# A nanobody at the surface of a DNA repair protein

The starting design was a 116-residue nanobody (VHH) set against a target sequence from methylated-DNA--protein-cysteine methyltransferase.

Target sequence: MNTQTEFSQEVLKLIKSIPRGKVITYGDIARLAGHPHGARGVGWLLHSCTKSHNLPWQRVLKSRGALSFPANSHHYLLQKELLEKEDIIIINGHVDLKKYSWDGEP

Starting nanobody: QLQLVESGGGLVQAGGSMRLSCAASGTISISGMGWHRQAPGKQRELVAKIFADVTIYDDSVKGRFTISRDNTKNTVYLQMNSLKVEDTAVYYCAAIPKSNLRREYWGQGTQVTVSS

The two are predicted to dock like this:
Amino acid sequence: MNTQTEFSQEVLKLIKSIPRGKVITYGDIARLAGHPHGARGVGWLLHSCTKSHNLPWQRVLKSRGALSFPANSHHYLLQKELLEKEDIIIINGHVDLKKYSWDGEP
Amino acid sequence: QLQLVESGGGLVQAGGSMRLSCAASGTISISGMGWHRQAPGKQRELVAKIFADVTIYDDSVKGRFTISRDNTKNTVYLQMNSLKVEDTAVYYCAAIPKSNLRREYWGQGTQVTVSS
């Protein structure tokens, strides 16, 4: 069975498609890819594949719009900087998903 | 308010083809559309989905079914080729609103019956 390979390809296609200035959660990516319980798998793919695929990893957030790393860690500060350069406002480590969530438009 | 109306179902012999259509109407903007199916005694399962420019298929239908979307008419299609008896199910159109990717709106379903 090659289920993990199919999940990986679908998730990579979705992540590559997130436009500048928009965000989405790990859980919503997994759900859109047909695997509603696969949020940890999305996280693993981002960790494993971001450099090789030049993924917009900063645009993928935890539930409720939380940034993906411990507050003030190196990767947290980098994610925050990249999102702010995309004109996304971050308040108390969170992005307002009502305002910035990707709606499927390019 | 969103309404989804499926059409195109019916009876077909194994090996045959069928095209399903689903038109969305109402005031809610749609980010994605797709098809699920439910066979007797089974749970509803994803068949195919299109979100943005990404198509997603269940493994059981890859190579046989093709999903497409006409954004000007808010309509999604499912071309089903090489139909098998196990494709017999009620096929449901689903739509994902732009305002909430966790929500799905559902049509009433259309019966597809594949006879041997």

Every structure here was predicted, and every binding outcome was inferred from those models without any measurement. Residues are numbered sequentially along each chain, not by an antibody convention.

The binder's CDR2 loop supplied much of the starting interface. Its Lys49 hydrogen-bonded to the backbone of target Arg31 and Leu32, while its Phe51 lay against target Leu32, Trp102, Asp103 and Gly104. Binder Ala52 met target Trp102 and Gly104, binder Val54 met target Lys13 and Leu14, and binder Ile56 met target Glu10 and Ala33.

In CDR3, Lys98 formed a salt bridge with target Glu105, and Arg102 formed one with target Asp28. Like charges also came close: binder Arg102 sat near target Arg31, and framework Asp59 near target Glu6.

Each candidate was made by changing the best binder so far, called the parent sequence, and was compared with it.

## CDR3 and the neighbouring aromatic contact

The first candidate combined L101R and R102N, and predicted binding went sharply downward. In the parent sequence, binder Leu101 grazed target Ile24, Asp28, Leu32 and Trp102, and binder Arg102 paired with target Asp28. The candidate could not be placed reliably on the target, so its new contacts were unknown. Putting a charge beside nonpolar residues and removing a salt bridge were both plausible costs, but the pair did not separate them.

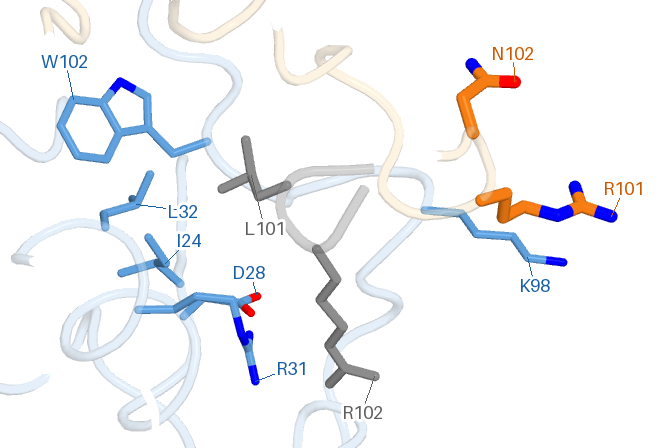
L101R and R102N overlaid on the parent's pose near target Ile24, Asp28, Arg31, Leu32 and Trp102, with old side chains gray, new ones orange and target residues blue. Only one of the repeated predictions is pictured each time, with dashes for its possible hydrogen bonds; only those that persist from model to model count as bonds in the text.

A candidate with S99R and E104D was expected, if tested, to come out far behind the parent sequence. Neither binder Ser99 nor binder Glu104 had touched the target consistently, and the altered nanobody had no dependable docked position. The contacts did not explain this loss.

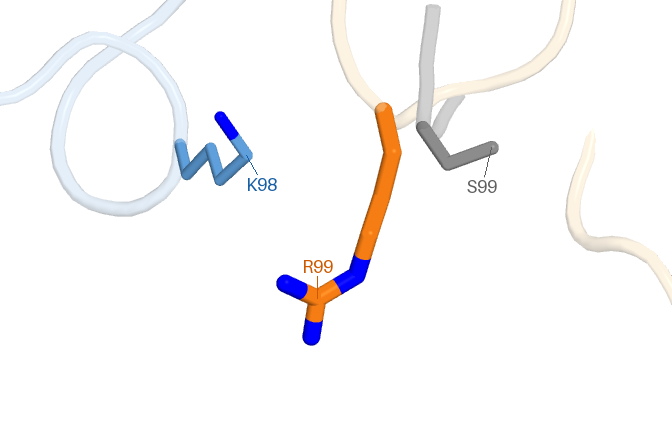
The binder's S99R change, shown with target Lys98.

What F51S and R102T did together was greatly reduce predicted binding. The binder gave up both the aromatic ring lying against target Leu32 and Trp102 and the positive charge paired with target Asp28, and no trustworthy complex emerged. Small hydroxyl-bearing side chains probably could replace neither interaction, although the share due to each change was unknown.

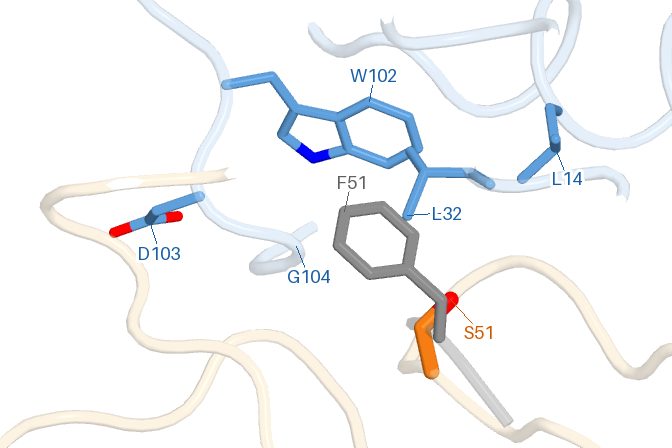
F51S overlaid on the parent's pose, with target Leu14, Leu32, Trp102, Asp103 and Gly104.

With R102L alone in place, modelled binding was far weaker than for the parent sequence. Leucine could not form the salt bridge to target Asp28, and the binder's placement became uncertain. This candidate isolated binder position 102, and suggested that arginine's attraction to target Asp28 outweighed any repulsion from target Arg31. The earlier asparagine and threonine replacements were consistent with that reading.

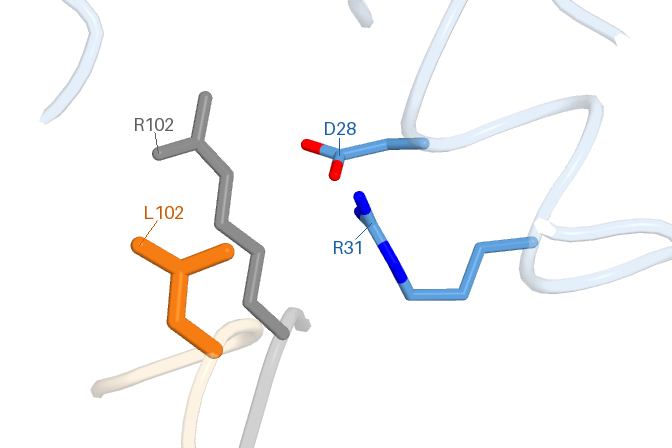
R102L overlaid on the parent's pose beside target Asp28 and Arg31.

## The turn of CDR2

For A52N, the prediction was a large loss of affinity. Binder Ala52 had fitted against target Trp102 and Gly104, whereas the asparagine version found no convincing fit. Glycine lets a partner approach the backbone closely, so there may have been room for a methyl group but not for a larger, polar amide.

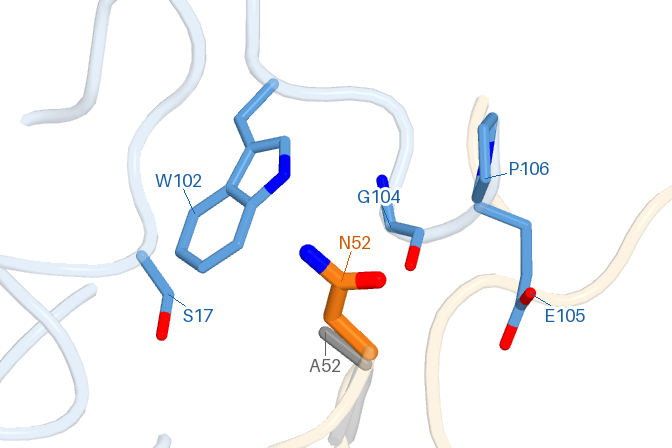
A52N with target Ser17, Trp102, Gly104, Glu105 and Pro106.

V54S sent predicted binding steeply downward. Binder Val54 had rested on Lys13 and Leu14 of a target helix, and with serine the arrangement of the two chains was unresolved. Leucine and the hydrocarbon stem of lysine both offer nonpolar surface, which a smaller, polar serine would probably cover poorly. The starting design remained the parent sequence.

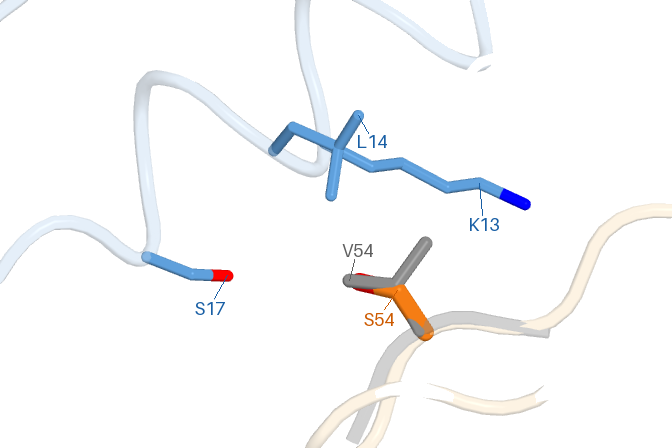
V54S overlaid on the parent's pose next to target Lys13, Leu14 and Ser17.

## Around target Ile24, Leu32 and Asp103

The L101I candidate was predicted to come out ahead of the parent sequence. Where binder leucine had made only glancing contacts, isoleucine settled against target Ile24 and Asp103, and its backbone hydrogen-bonded to target Arg31. Next door, binder Arg102 now pressed against target Asp28 and no longer held its charge close to target Arg31. Binder Lys62 also gained contact with target Glu6.

Isoleucine is the same size as leucine but branches nearer the backbone, and that shape may have seated this stretch of CDR3 better. L101I was carried forward.

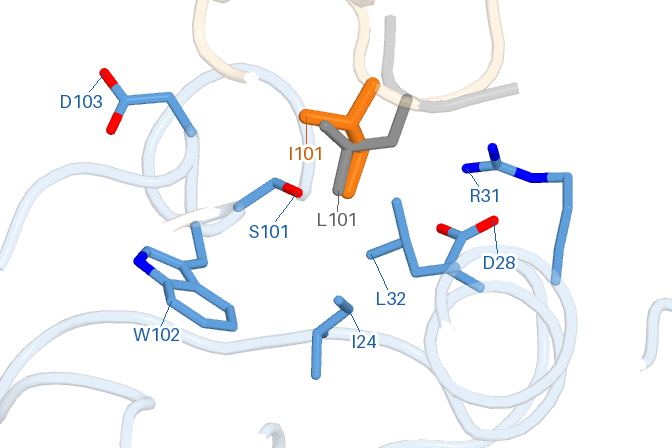
L101I among target Ile24, Asp28, Arg31, Leu32, Trp102 and Asp103.

The effect of F51I was to cut predicted binding severely. In the new parent sequence, binder Phe51 touched target Leu14, Leu32, Trp102 and Gly104, but with isoleucine no reliable binding arrangement was found. Nonpolar character alone was apparently insufficient, perhaps because a short, branched side chain could not span the surface reached by a flat ring.

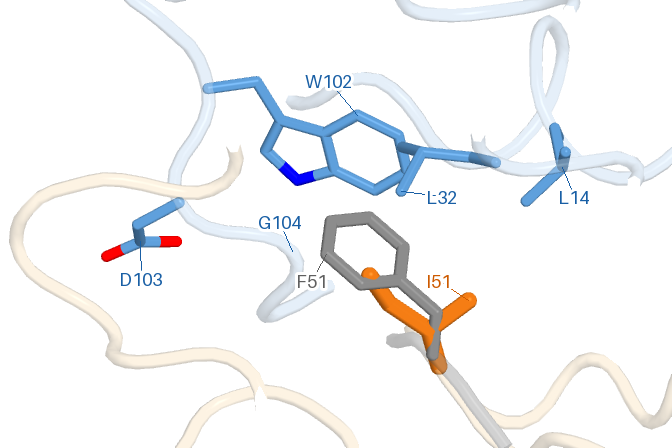
F51I with target Leu14, Leu32, Trp102, Asp103 and Gly104.

With S31Y and A52V in place, computed binding was much weaker than for the parent sequence. Binder Ser31, in CDR1, had hydrogen-bonded to the backbone of target Asp103, and binder Ala52 had sat against target Trp102 and Gly104. The candidate's model was too uncertain to show what replaced these contacts. Both changes added bulk beside the same target loop, so crowding was plausible, but neither could be blamed individually.

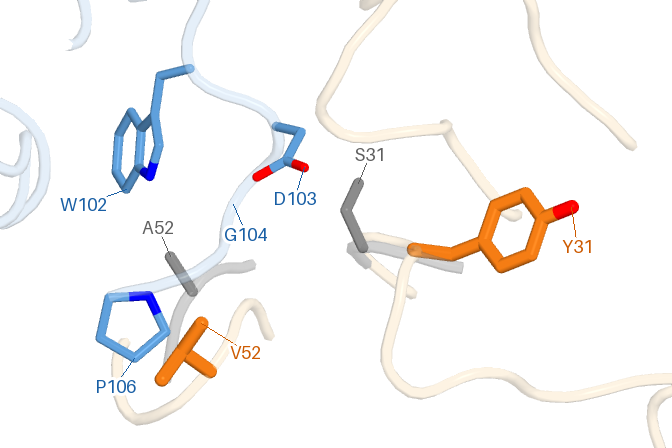
S31Y and A52V overlaid on the parent's pose near target Trp102, Asp103, Gly104 and Pro106.

I101N greatly weakened predicted affinity. The binder's isoleucine had contacted target Ile24 and Asp103 while its backbone bonded to target Arg31, and the asparagine candidate had no well-defined position on the target. Asparagine has the same backbone groups, so the likelier problem was its polar side chain at a site that had accepted nonpolar leucine and isoleucine.

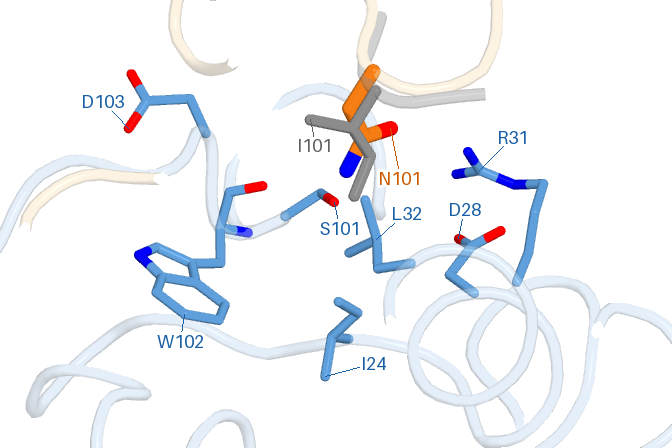
I101N overlaid on the parent's pose among target Ile24, Asp28, Arg31, Leu32, Trp102 and Asp103.

For S31N on its own, the direction of predicted binding was strongly downward. The binder's serine had bonded to the backbone of target Asp103, and although asparagine can also form hydrogen bonds, it yielded no credible complex. As with the earlier tyrosine, the side chain may simply have been too large for a position so near the target backbone.

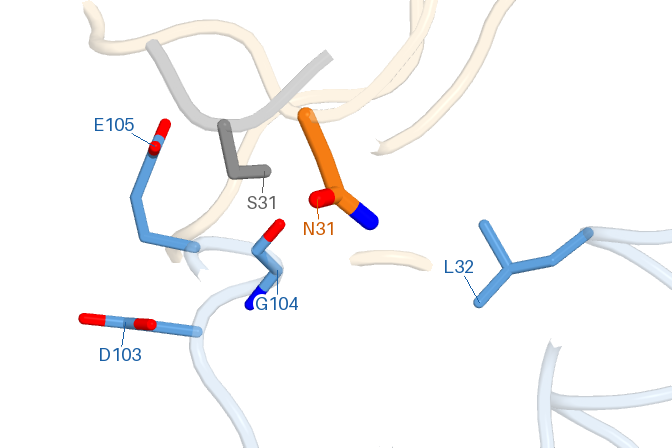
S31N beside target Leu32, Asp103, Gly104 and Glu105.

## The target's acidic tail and the helix end at Leu32

K98R was expected to finish about level with the parent sequence in a test of binding. Binder Lys98 had lain against target Asp103 and Glu105, forming a salt bridge with the latter, and arginine kept those contacts while bridging to both. Elsewhere, binder Leu46 reached target Gly34, and the backbone of binder Thr55 bonded to target Lys13. These additions brought no clear benefit, suggesting that either positive side chain suited the acidic patch. The change was not kept.

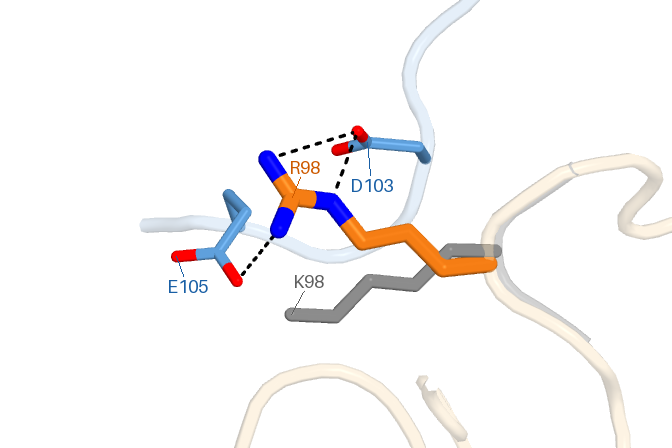
K98R with target Asp103 and Glu105.

What F51M did was lower modelled binding by a wide margin. The binder's ring had lain among target Leu14, Leu32, Trp102 and Gly104, and methionine left the docking unsettled. Methionine is long and nonpolar, but also flexible. Taken with the isoleucine and serine candidates, this pointed to a need for the broad, rigid face of phenylalanine.

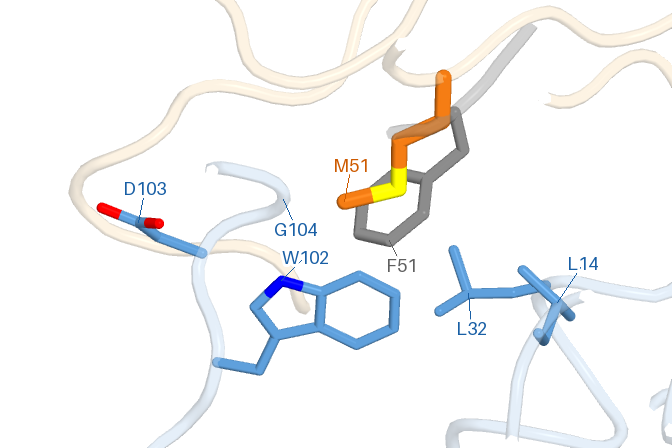
F51M overlaid on the parent's pose, with target Leu14, Leu32, Trp102, Asp103 and Gly104.

With K49R in place, predicted binding was far stronger than for the parent sequence. In that parent, binder Lys49 hydrogen-bonded only to the backbone of target Leu32. Arginine bonded to the backbones of both target Arg31 and Leu32, and also leaned against Leu32.

These target residues lay near the end of a helix, where backbone carbonyl oxygens often lack partners. Arginine's flat guanidinium group can donate hydrogen bonds across a wider span than lysine's amino group, which probably suited this site. K49R joined L101I in the parent sequence.

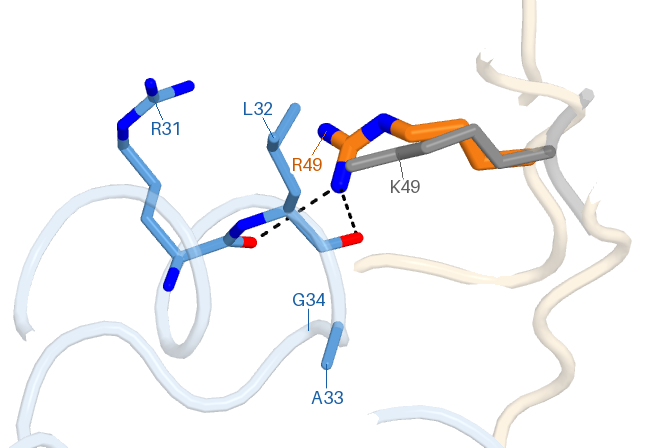
K49R beside target Arg31, Leu32, Ala33 and Gly34.

K98R, made again on this new parent sequence, left predicted affinity essentially as it was. The binder's arginine still touched target Asp103 and Glu105, but its salt bridge went to Asp103, whereas lysine's had gone to Glu105. Trading one acidic partner for another appeared to be an even exchange, and lysine stayed.

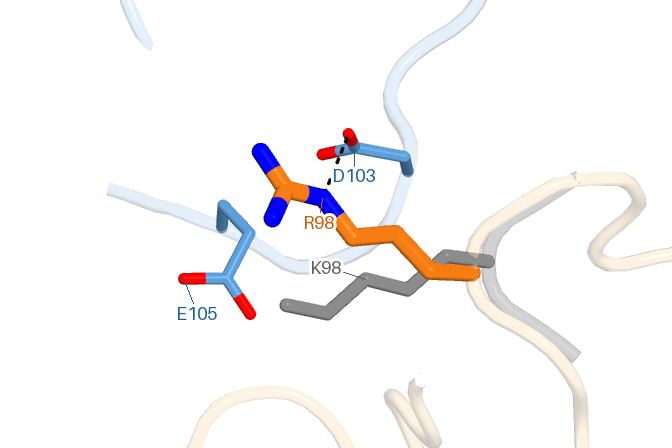
K98R in the binder carrying Arg49, with target Asp103 and Glu105.

K98H moved predicted binding downward. Histidine remained against target Asp103 and Glu105 and hydrogen-bonded to the Asp103 backbone, but it made no salt bridge. Meanwhile, binder Lys62 lost its packing against target Glu6 and gained a hydrogen bond to target Gln9 and a salt bridge to target Glu10. Histidine is mostly uncharged at neutral pH, so the comparison with lysine and arginine suggested that positive charge mattered at binder position 98. The parent sequence was retained.

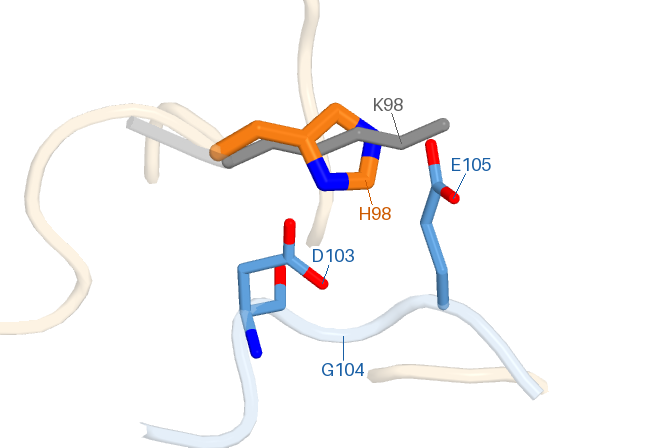
K98H with target Asp103, Gly104 and Glu105.

## CDR1 and CDR2 along the target backbone

A candidate combining I28S and S31G was predicted to come out ahead of the parent sequence. Binder position 28 had no persistent target contact with either side chain. Binder Ser31 by now only brushed target Asp103 and Gly104, and glycine did the same.

The gains appeared in CDR2, where Phe51 picked up target Asp103, and Ala52 added contact with target Pro106 and a backbone-to-backbone hydrogen bond with target Gly104. Binder Lys62 lost its contact and salt bridge with target Glu6, and binder Lys98 lost its packing against target Glu105. A slimmer CDR1 may have let CDR2 settle closer to the target's tail, but neither change was tried alone. Both were carried forward.

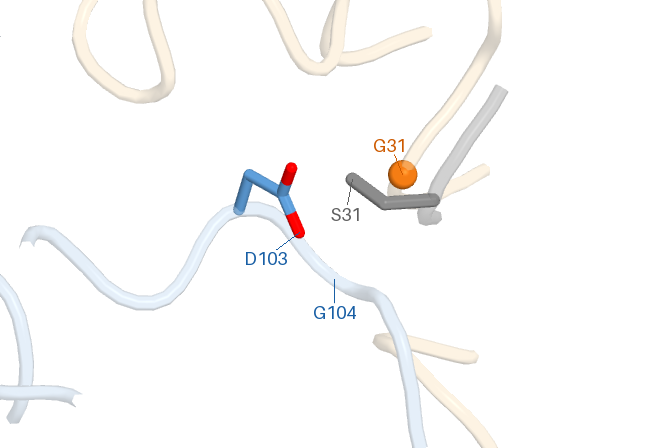
S31G near target Asp103 and Gly104.

The effect of the reversal R49K was to reduce predicted binding greatly. The binder's lysine kept a hydrogen bond to the backbone of target Leu32, but lost arginine's bond to target Arg31 and its packing against Leu32. This mirrored the earlier comparison with a different CDR1, supporting the inference that arginine's wider reach mattered. Arg49 was retained.

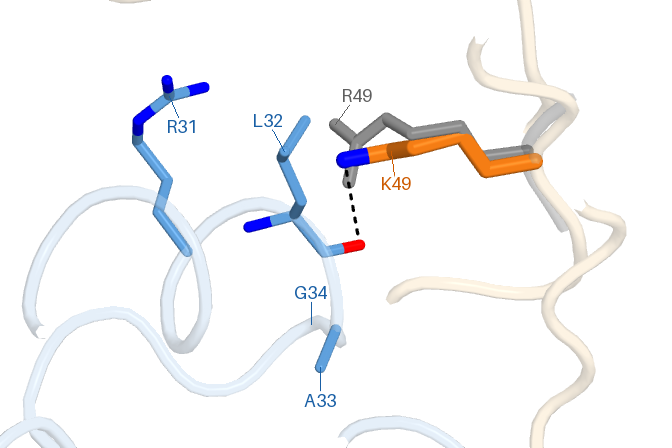
R49K beside target Arg31, Leu32, Ala33 and Gly34.

## The interface as a whole

The best design carried I28S, S31G, K49R and L101I. It was predicted to bind far better than the starting nanobody, and its interface was modelled with confidence.

Final nanobody: QLQLVESGGGLVQAGGSMRLSCAASGTSSIGGMGWHRQAPGKQRELVARIFADVTIYDDSVKGRFTISRDNTKNTVYLQMNSLKVEDTAVYYCAAIPKSNIRREYWGQGTQVTVSS

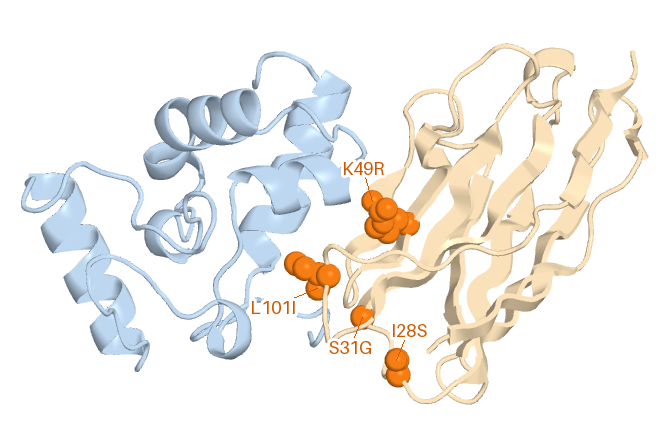
The whole final complex, with the target pale blue, the binder pale orange and the side chains that differ from the start shown as orange spheres.

Against this target, the predictions favored an interface carried by CDR2 and CDR3. In CDR2, they favored arginine at 49 to engage the backbone of target Arg31 and Leu32, phenylalanine at 51 against target Leu32 and Trp102, a small alanine at 52 beside target Gly104, and nonpolar valine at 54 on target Lys13 and Leu14. In CDR3, they favored lysine or arginine at 98 for the acidic tail, isoleucine at 101 against target Ile24, and arginine at 102 for target Asp28. In CDR1, serine at 28 and glycine at 31 were favored as a pair.

The predictions argued against enlarging binder positions 31 or 52, replacing the ring at 51, putting polar side chains at 54 or 101, returning to lysine at 49, and removing the positive charge at 98 or 102. They also disfavored S99R with E104D, for reasons the contacts did not reveal. Overall, they favored a binder with close-fitting nonpolar side chains, flanked by positive ones that reached the target's acidic residues and exposed backbone.